Engineer: The target is glutaredoxin: MMQKNNQIKNLILDHKITIFIKGTKHKPLCSFSSQAIEIMNKFAIDYYIVNVLEDKKIRHEVKKYSNWPTIPQLYIDGEFIGGTDIIRSLHVEGKLEEMLEKALNS

The starting minibinder is: MTIAEKMYVYLLRDPGISSKFIKKFSKKLKKLQKLSKKKKKKHDKKIDELEVLLFDMFDHEVDKVRMAQ

Structure prediction before any mutation:
Amino acid sequence: MMQKNNQIKNLILDHKITIFIKGTKHKPLCSFSSQAIEIMNKFAIDYYIVNVLEDKKIRHEVKKYSNWPTIPQLYIDGEFIGGTDIIRSLHVEGKLEEMLEKALNS
Amino acid sequence: MTIAEKMYVYLLRDPGISSKFIKKFSKKLKKLQKLSKKKKKKHDKKIDELEVLLFDMFDHEVDKVRMAQ
């Protein structure tokens, strides 16, 4: 069994949209995760959620993968987009919805 | 910047993180930086262990501050 970068890569590449958060879609456990999920839930889209609190190895490895120290982390079409501040910024600019729809319709 | 250095920058900017913790984290970070500059293979295990410690320290403190709200 592989417990390395392959696991993170699979979580990111096997789904059009993946977000790493603290908690679940219905019970985010930190304010940044709650804010990110609140924004994502404004769209009628299916996206994959990884709860980093369930696996410390995944939590450490995703930070090394992106070179980004905090959670949440949003990935679209295998590309790291950002955390809560960037998600919010893209949403306010109207760009987030376009990126999500483009990924899901490609 | 390394991931541990980015963690340090985050800690400096988050008002919920005490200066006492930031000093503690910084001491460990400086030790990691010093070992990494020596470029000796015999230090690879120690470097890995220290990095994991810094990740654990960061995650524990951030969770304490952010998940208590």
């Amino acid at each position: 069994m592989m417990q390395k970068n392959n696991q993170i890569k699979n979580l990111i590449l096997d789904h059009k949209i993946t977000i790493f958060i603290k908690g679940t879609k219905h019970k985010p456990l930190c304010s940044f995760s709650s804010q990110a999920i609140e924004i994502m839930n404004k769209f009628a889209i299916d996206y994959y959620i990884v709860n980093v609190l369930e696996d410390k190895k995944i939590r450490h490895e995703v930070k090394k993968y992106s070179n980004w120290p905090t959670i949440p982390q949003l990935y679209i079409d295998g590309e790291f987009i950002g955390g809560t501040d960037i998600i919010r910024s893209l949403h306010v600019e109207g760009k987030l919805e376009e990126m999500l729809e483009k990924a899901l319709n490609s | 910047m390394t991931i541990a250095e980015k963690m340090y920058v985050y800690l400096l900017r988050d008002p919920g993180i005490s200066s006492k913790f930031i000093k503690k984290f910084s001491k460990k970070l400086k030790k990691l930086q010093k070992l990494s500059k020596k470029k000796k293979k015999k230090h690879d295990k120690k470097i890995d262990e220290l990095e994991v410690l810094l990740f654990d320290m960061f995650d524990h403190e951030v969770d304490k501050v952010r998940m208590a709200q």

Analyst: The structures and binding effects here are a prediction model's plausible guesses, not measurements.

Engineer: The first design changes binder lysine 20 to serine and phenylalanine 55 to tryptophan. Lys20 has no steady target contact, while Phe55 rests against target His60, Lys63 and Lys64. What happens?

Analyst: It is predicted to diminish binding, so the starting design remains the parent, the best so far and the base for further edits. Trp55 keeps those partners and binder Met7 gains target Lys63, but binder Ile3, Lys6 and Phe58 each lose some packing against the target's Asn67 to Pro69 loop. The larger ring may shift the binder.

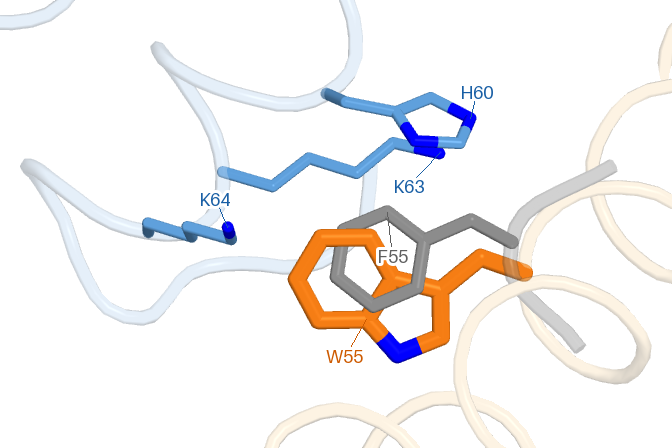
Phenylalanine 55 to tryptophan beside target His60, Lys63 and Lys64, with the old side chain gray, the new orange and target residues blue. Only one of the repeated predictions is pictured each time, with dashes for its possible hydrogen bonds; the text counts only contacts that most of the models share.

Engineer: Next come methionine 7 to tyrosine, phenylalanine 55 to glutamine and aspartate 63 to tryptophan. Met7, in the binder's first helix, touches target Pro69; Asp63, in its third, forms salt bridges with target Lys22 and Arg59.

Analyst: Predicted binding diminishes sharply, with no reliable placement on the target. Losing both nonpolar packing and charge pairing is a plausible cause.

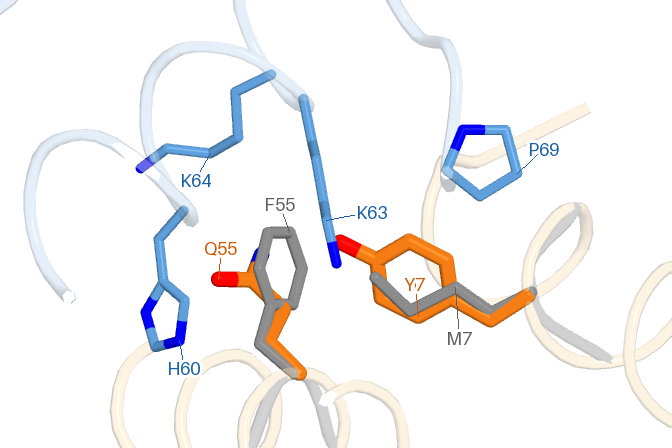
Phenylalanine 55 to glutamine and methionine 7 to tyrosine, overlaid on the parent's pose near target His60, Lys63, Lys64 and Pro69.

Engineer: What about valine 52 to lysine with aspartate 63 to glutamine? Binder Val52 only grazes target His60.

Analyst: They are predicted to diminish binding greatly, leaving the pose uncertain. Glutamine cannot form salt bridges, and lysine probably adds repulsion at an already positive surface.

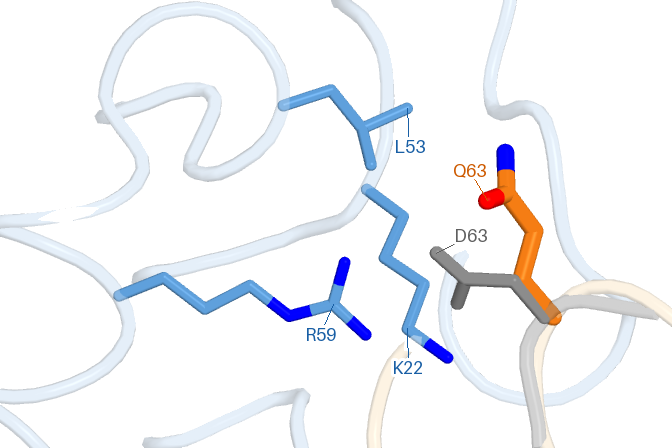
Aspartate 63 to glutamine, overlaid near target Lys22, Leu53 and Arg59.

Engineer: And methionine 7 to leucine with aspartate 56 to tyrosine? Binder Asp56 pairs with target Lys56 and hydrogen-bonds to target His60.

Analyst: Modelled binding diminishes steeply, and no clear complex emerges. Leucine stays nonpolar, so the lost charge is the more obvious suspect, though neither edit is isolated.

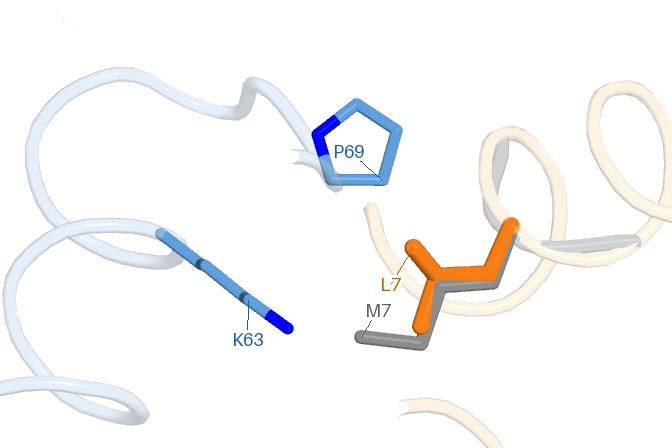
Methionine 7 to leucine, overlaid near target Lys63 and Pro69.

Engineer: Now phenylalanine 55 to leucine, aspartate 59 to glutamate and methionine 67 to alanine. Binder Asp59 bridges to target Arg59 and Lys63; binder Met67 lies against target Leu29, Cys30 and Leu53.

Analyst: These are predicted to diminish binding severely, without a dependable pose. Glutamate keeps the charge but may overreach, while alanine gives up most of methionine's packing surface.

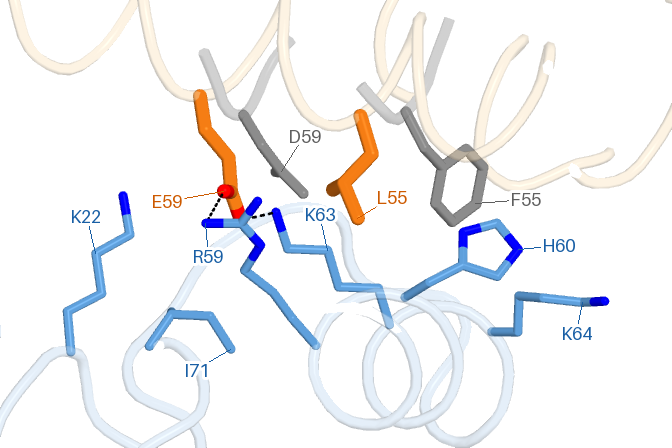
Aspartate 59 to glutamate and phenylalanine 55 to leucine near target Arg59, His60 and Lys63.

Engineer: How do methionine 7 to valine and phenylalanine 55 to asparagine fare, at the contacts with target Pro69 and His60?

Analyst: Expected binding diminishes greatly, and the placement is unresolved. Both side chains shrink and one turns polar, probably leaving packing gaps.

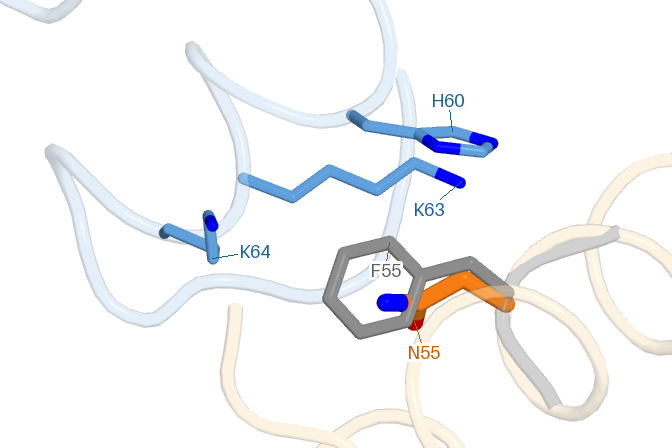
Phenylalanine 55 to asparagine, overlaid near target His60, Lys63 and Lys64.

Engineer: Next are tyrosine 10 to histidine, phenylalanine 55 to tryptophan and phenylalanine 58 to valine. Binder Tyr10 touches target Thr70, and binder Phe58 covers target Pro69 and Thr70.

Analyst: Predicted binding diminishes far more than in the earlier tryptophan design, with no trustworthy pose. That suggests the smaller residues at 10 and 58 cover the target loop poorly.

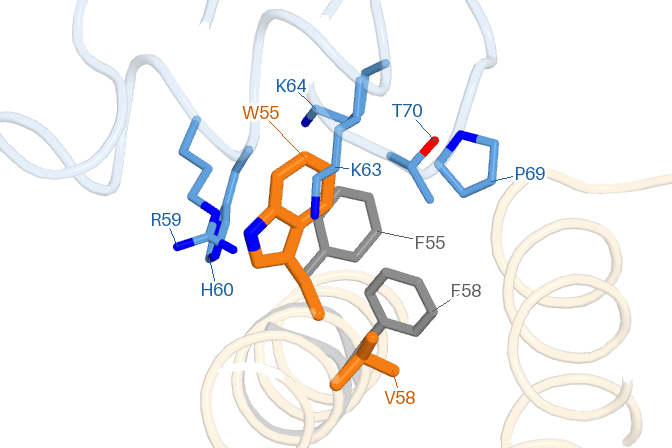
Phenylalanine 55 to tryptophan and phenylalanine 58 to valine, overlaid near target His60, Pro69 and Thr70.

Engineer: And tyrosine 10 to lysine with phenylalanine 55 to glutamine, replacing the rings on target Thr70 and His60?

Analyst: The pair is predicted to diminish binding heavily. The docking is uncertain, but lost packing and added positive charge could both contribute.

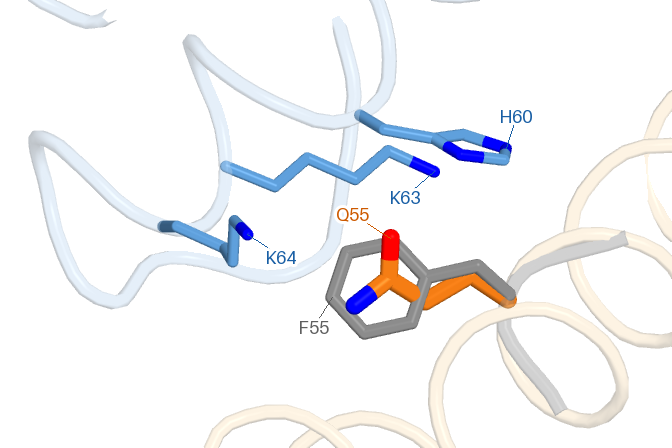
Phenylalanine 55 to glutamine, overlaid near target His60, Lys63 and Lys64.

Engineer: What of methionine 7 to aspartate, by target Pro69, with aspartate 56 to leucine, by target Lys56?

Analyst: Computed binding diminishes sharply, leaving no convincing arrangement. Net charge is unchanged, so location probably matters: the acid leaves a lysine partner for a nonpolar proline.

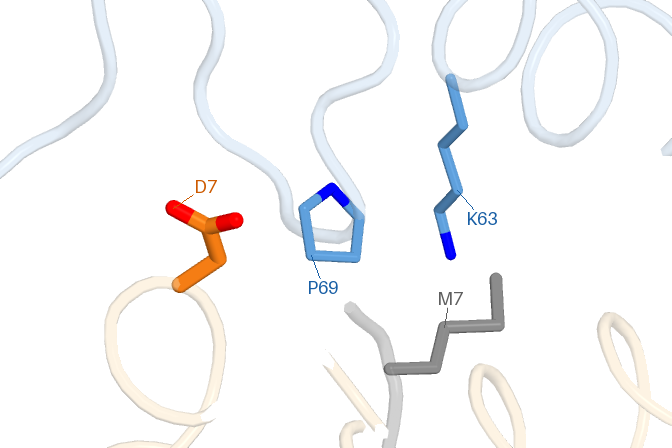
Methionine 7 to aspartate, overlaid near target Lys63 and Pro69.

Engineer: Then phenylalanine 58 to valine and aspartate 63 to serine, at the loop contact and the bridges to target Lys22 and Arg59?

Analyst: This design is predicted to diminish binding greatly and has no settled pose. Valine may fall short of the loop, and serine offers no charge.

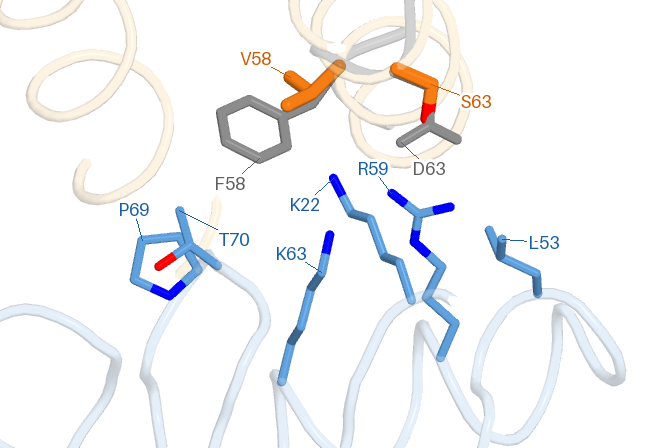
Aspartate 63 to serine and phenylalanine 58 to valine, overlaid near target Lys22, Arg59, Pro69 and Thr70.

Engineer: Consider tyrosine 10 to aspartate, aspartate 56 to glycine and phenylalanine 58 to glutamine, replacing both rings on target Thr70 and the partner of target Lys56.

Analyst: Modelled binding diminishes drastically, with the placement in doubt. Besides removing those contacts, the edits may loosen the third helix through glycine's flexibility.

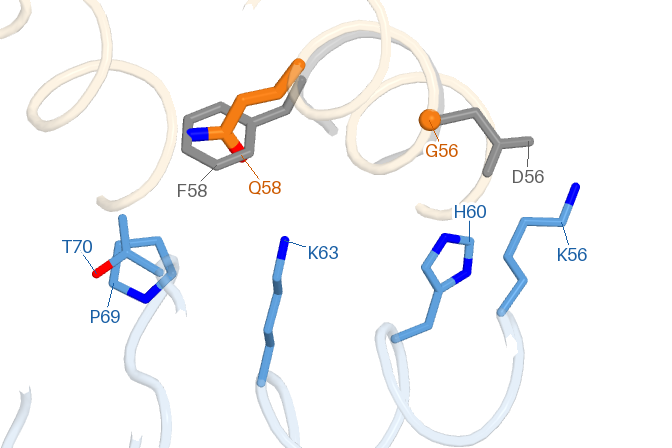
Phenylalanine 58 to glutamine and aspartate 56 to glycine, overlaid near target Lys56, His60, Pro69 and Thr70.

Engineer: What about lysine 6 to methionine, aspartate 56 to asparagine and aspartate 63 to asparagine? Binder Lys6 leans on target Asn67 and Pro69, hydrogen-bonding to the former's backbone.

Analyst: They are predicted to diminish binding severely, and no reliable complex forms. Asparagine keeps aspartate's size, which suggests charge matters, although methionine also forfeits lysine's hydrogen bond.

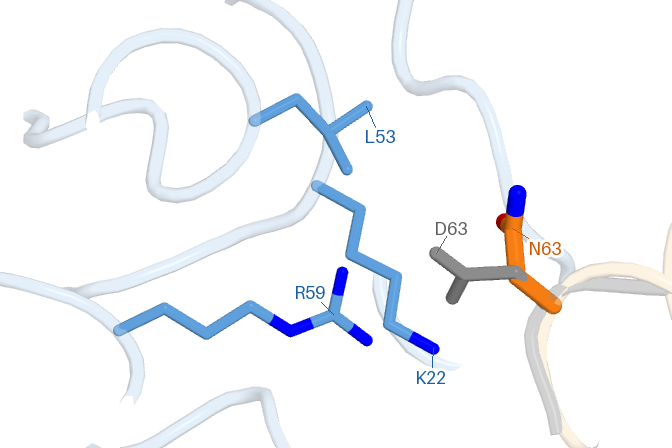
Aspartate 63 to asparagine, overlaid near target Lys22, Leu53 and Arg59.

Engineer: And phenylalanine 58 to leucine, by target Pro69, with aspartate 63 to phenylalanine, by target Lys22 and Arg59?

Analyst: Expected binding diminishes steeply, without a clear pose. A nonpolar ring probably cannot replace an acid between two positive side chains.

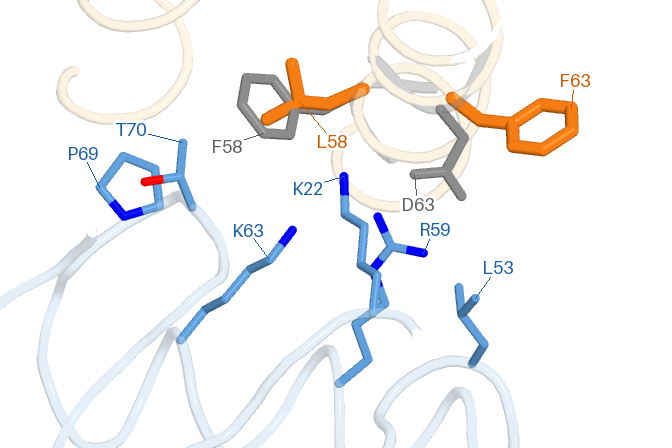
Aspartate 63 to phenylalanine and phenylalanine 58 to leucine, overlaid near target Lys22, Arg59, Pro69 and Thr70.

Engineer: Next, lysine 6 to threonine, phenylalanine 58 to tyrosine and aspartate 63 to threonine, again involving the loop contacts and those salt bridges.

Analyst: Predicted binding diminishes greatly, and the new contacts are uncertain. The missing acid may be responsible, and threonine also tends to suit helices poorly.

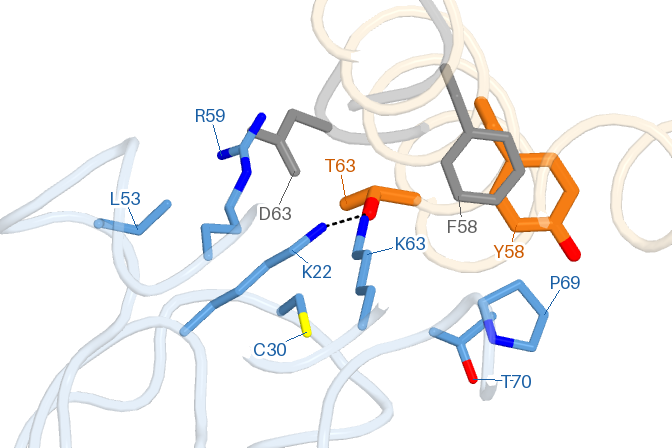
Phenylalanine 58 to tyrosine and aspartate 63 to threonine near target Lys22, Arg59, Pro69 and Thr70.

Engineer: Now isoleucine 3 to threonine, glutamate 51 to glutamine and aspartate 59 to tryptophan. Binder Ile3 nestles against target Lys63, Asn67, Trp68 and Pro69; binder Glu51 just brushes target Lys64.

Analyst: The combination is predicted to diminish binding heavily, with no credible docking. Threonine offers less nonpolar surface, and tryptophan likely crowds a site suited to a small acid.

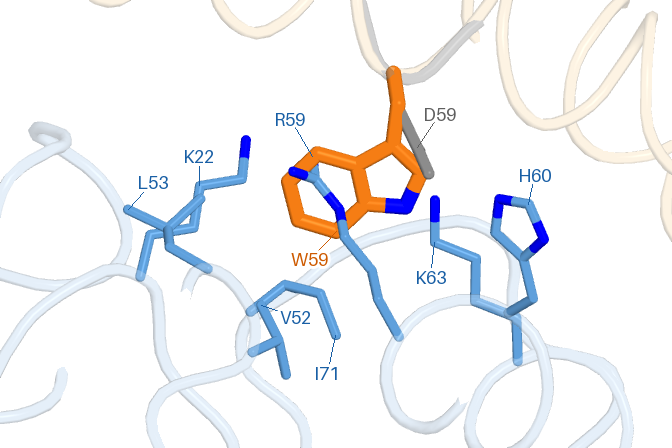
Aspartate 59 to tryptophan, overlaid near target Arg59, His60 and Lys63.

Engineer: How about lysine 6 to methionine, by target Asn67, with aspartate 59 to glutamine, by target Arg59 and Lys63?

Analyst: Computed binding diminishes sharply, and the pose is unresolved. The likely cost is losing lysine's hydrogen bond and aspartate's salt bridges together.

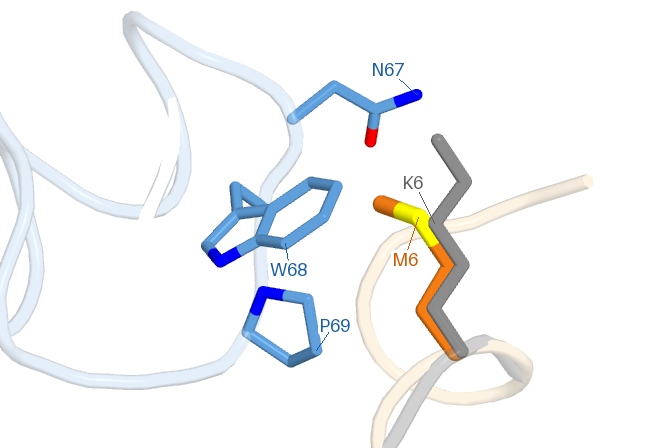
Lysine 6 to methionine, overlaid near target Asn67, Trp68 and Pro69.

Engineer: And isoleucine 3 to leucine with phenylalanine 55 to leucine? Both old residues touch target Lys63, among their other partners.

Analyst: This is predicted to boost binding, and it becomes the parent. Leu3 keeps isoleucine's contacts, including a backbone hydrogen bond to target Asn67, and adds target Lys64. Leu55 retains only target His60, and binder Phe58 loses target Thr70. Leu3 may fit better between the target's helix and loop, but neither edit can take the credit alone.

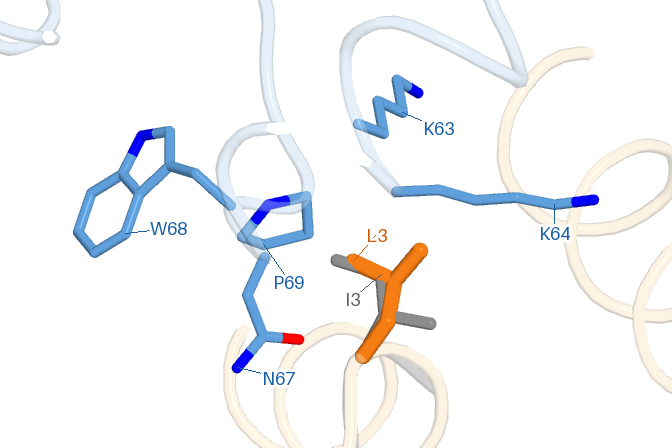
Isoleucine 3 to leucine beside target Lys63, Lys64, Asn67, Trp68 and Pro69.

Engineer: Next are lysine 39 to glycine, valine 52 to glutamate and arginine 66 to histidine. Lys39, in a binder loop, has no steady target contact; binder Val52 skims target His60, and binder Arg66 rests on target Phe32.

Analyst: Together they are predicted to boost binding, and all three pass into the new parent. Glu52 hydrogen-bonds to target His60 and pairs with target Lys64, despite the like charge of target Glu61 nearby. His66 stays on target Phe32, and Gly39 remains out of contact. Binder Phe58 regains target Thr70, and binder Asp59 adds a hydrogen bond to target His60. The new acid is the likeliest contributor, consistent with the poor showing of the design with lysine there, though it is never tested alone.

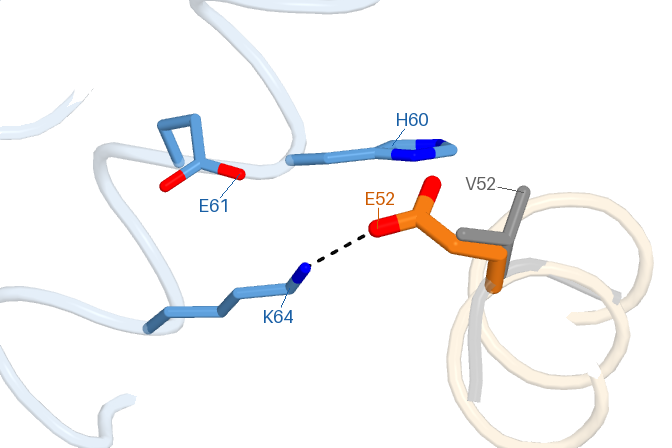
Valine 52 to glutamate beside target His60, Glu61 and Lys64.

Engineer: What about threonine 2 to tyrosine, leucine 3 to asparagine and methionine 67 to valine? Binder Thr2 grazes target Asn67, Leu3 sits between the target's helix and loop, and Met67 now touches target Leu29 and Leu53.

Analyst: They are predicted to diminish binding greatly, so the parent stands. Tyr2 lies against target Asn67. Asn3 hydrogen-bonds to the backbone of target Lys63 but loses target Lys64, Trp68 and Pro69. Val67 keeps only target Leu29, and binder positions 1 and 3 lose their backbone hydrogen bonds to target Asn67. The new contacts probably cannot repay the lost packing.

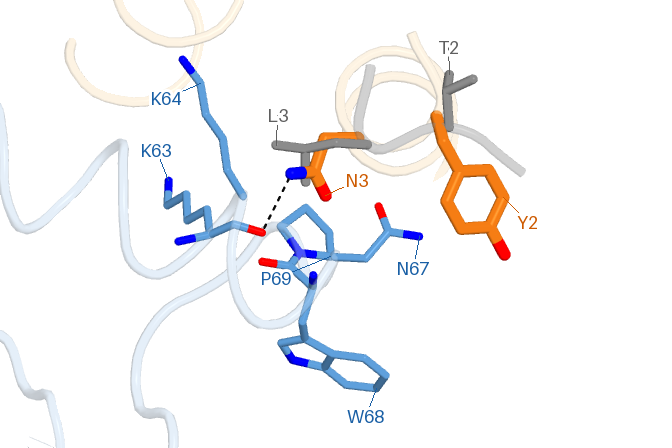
Leucine 3 to asparagine and threonine 2 to tyrosine near target Lys63, Asn67, Trp68 and Pro69.

Engineer: Which design is best overall?

Analyst: The one carrying isoleucine 3 to leucine, lysine 39 to glycine, valine 52 to glutamate, phenylalanine 55 to leucine and arginine 66 to histidine. These edits are predicted to boost binding greatly over the start, giving: MTLAEKMYVYLLRDPGISSKFIKKFSKKLKKLQKLSKKGKKKHDKKIDELEELLLDMFDHEVDKVHMAQ

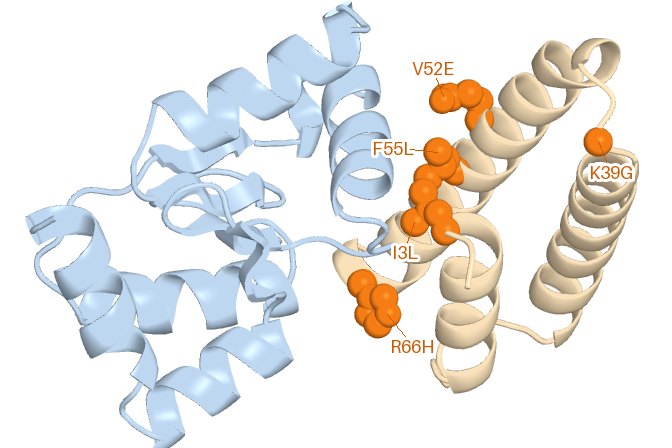
The final complex, with the target pale blue, the binder pale orange and side chains that differ from the start as orange spheres.

Engineer: What does this target want from a binder?

Analyst: The predictions favor acids facing its positive surface: aspartates at binder positions 56, 59 and 63, and glutamate at 52. Along the target's Asn67 to Thr70 loop, they favor packing from binder Leu3, Met7, Tyr10 and Phe58, with a hydrogen bond from Lys6. Leucine suffices at binder position 55, and a long nonpolar side chain appears to suit 67. They disfavor neutralizing or enlarging the aspartates, adding positive charge at the interface, and putting small or polar residues at the nonpolar contacts. Since every design combines edits, each preference remains an inference.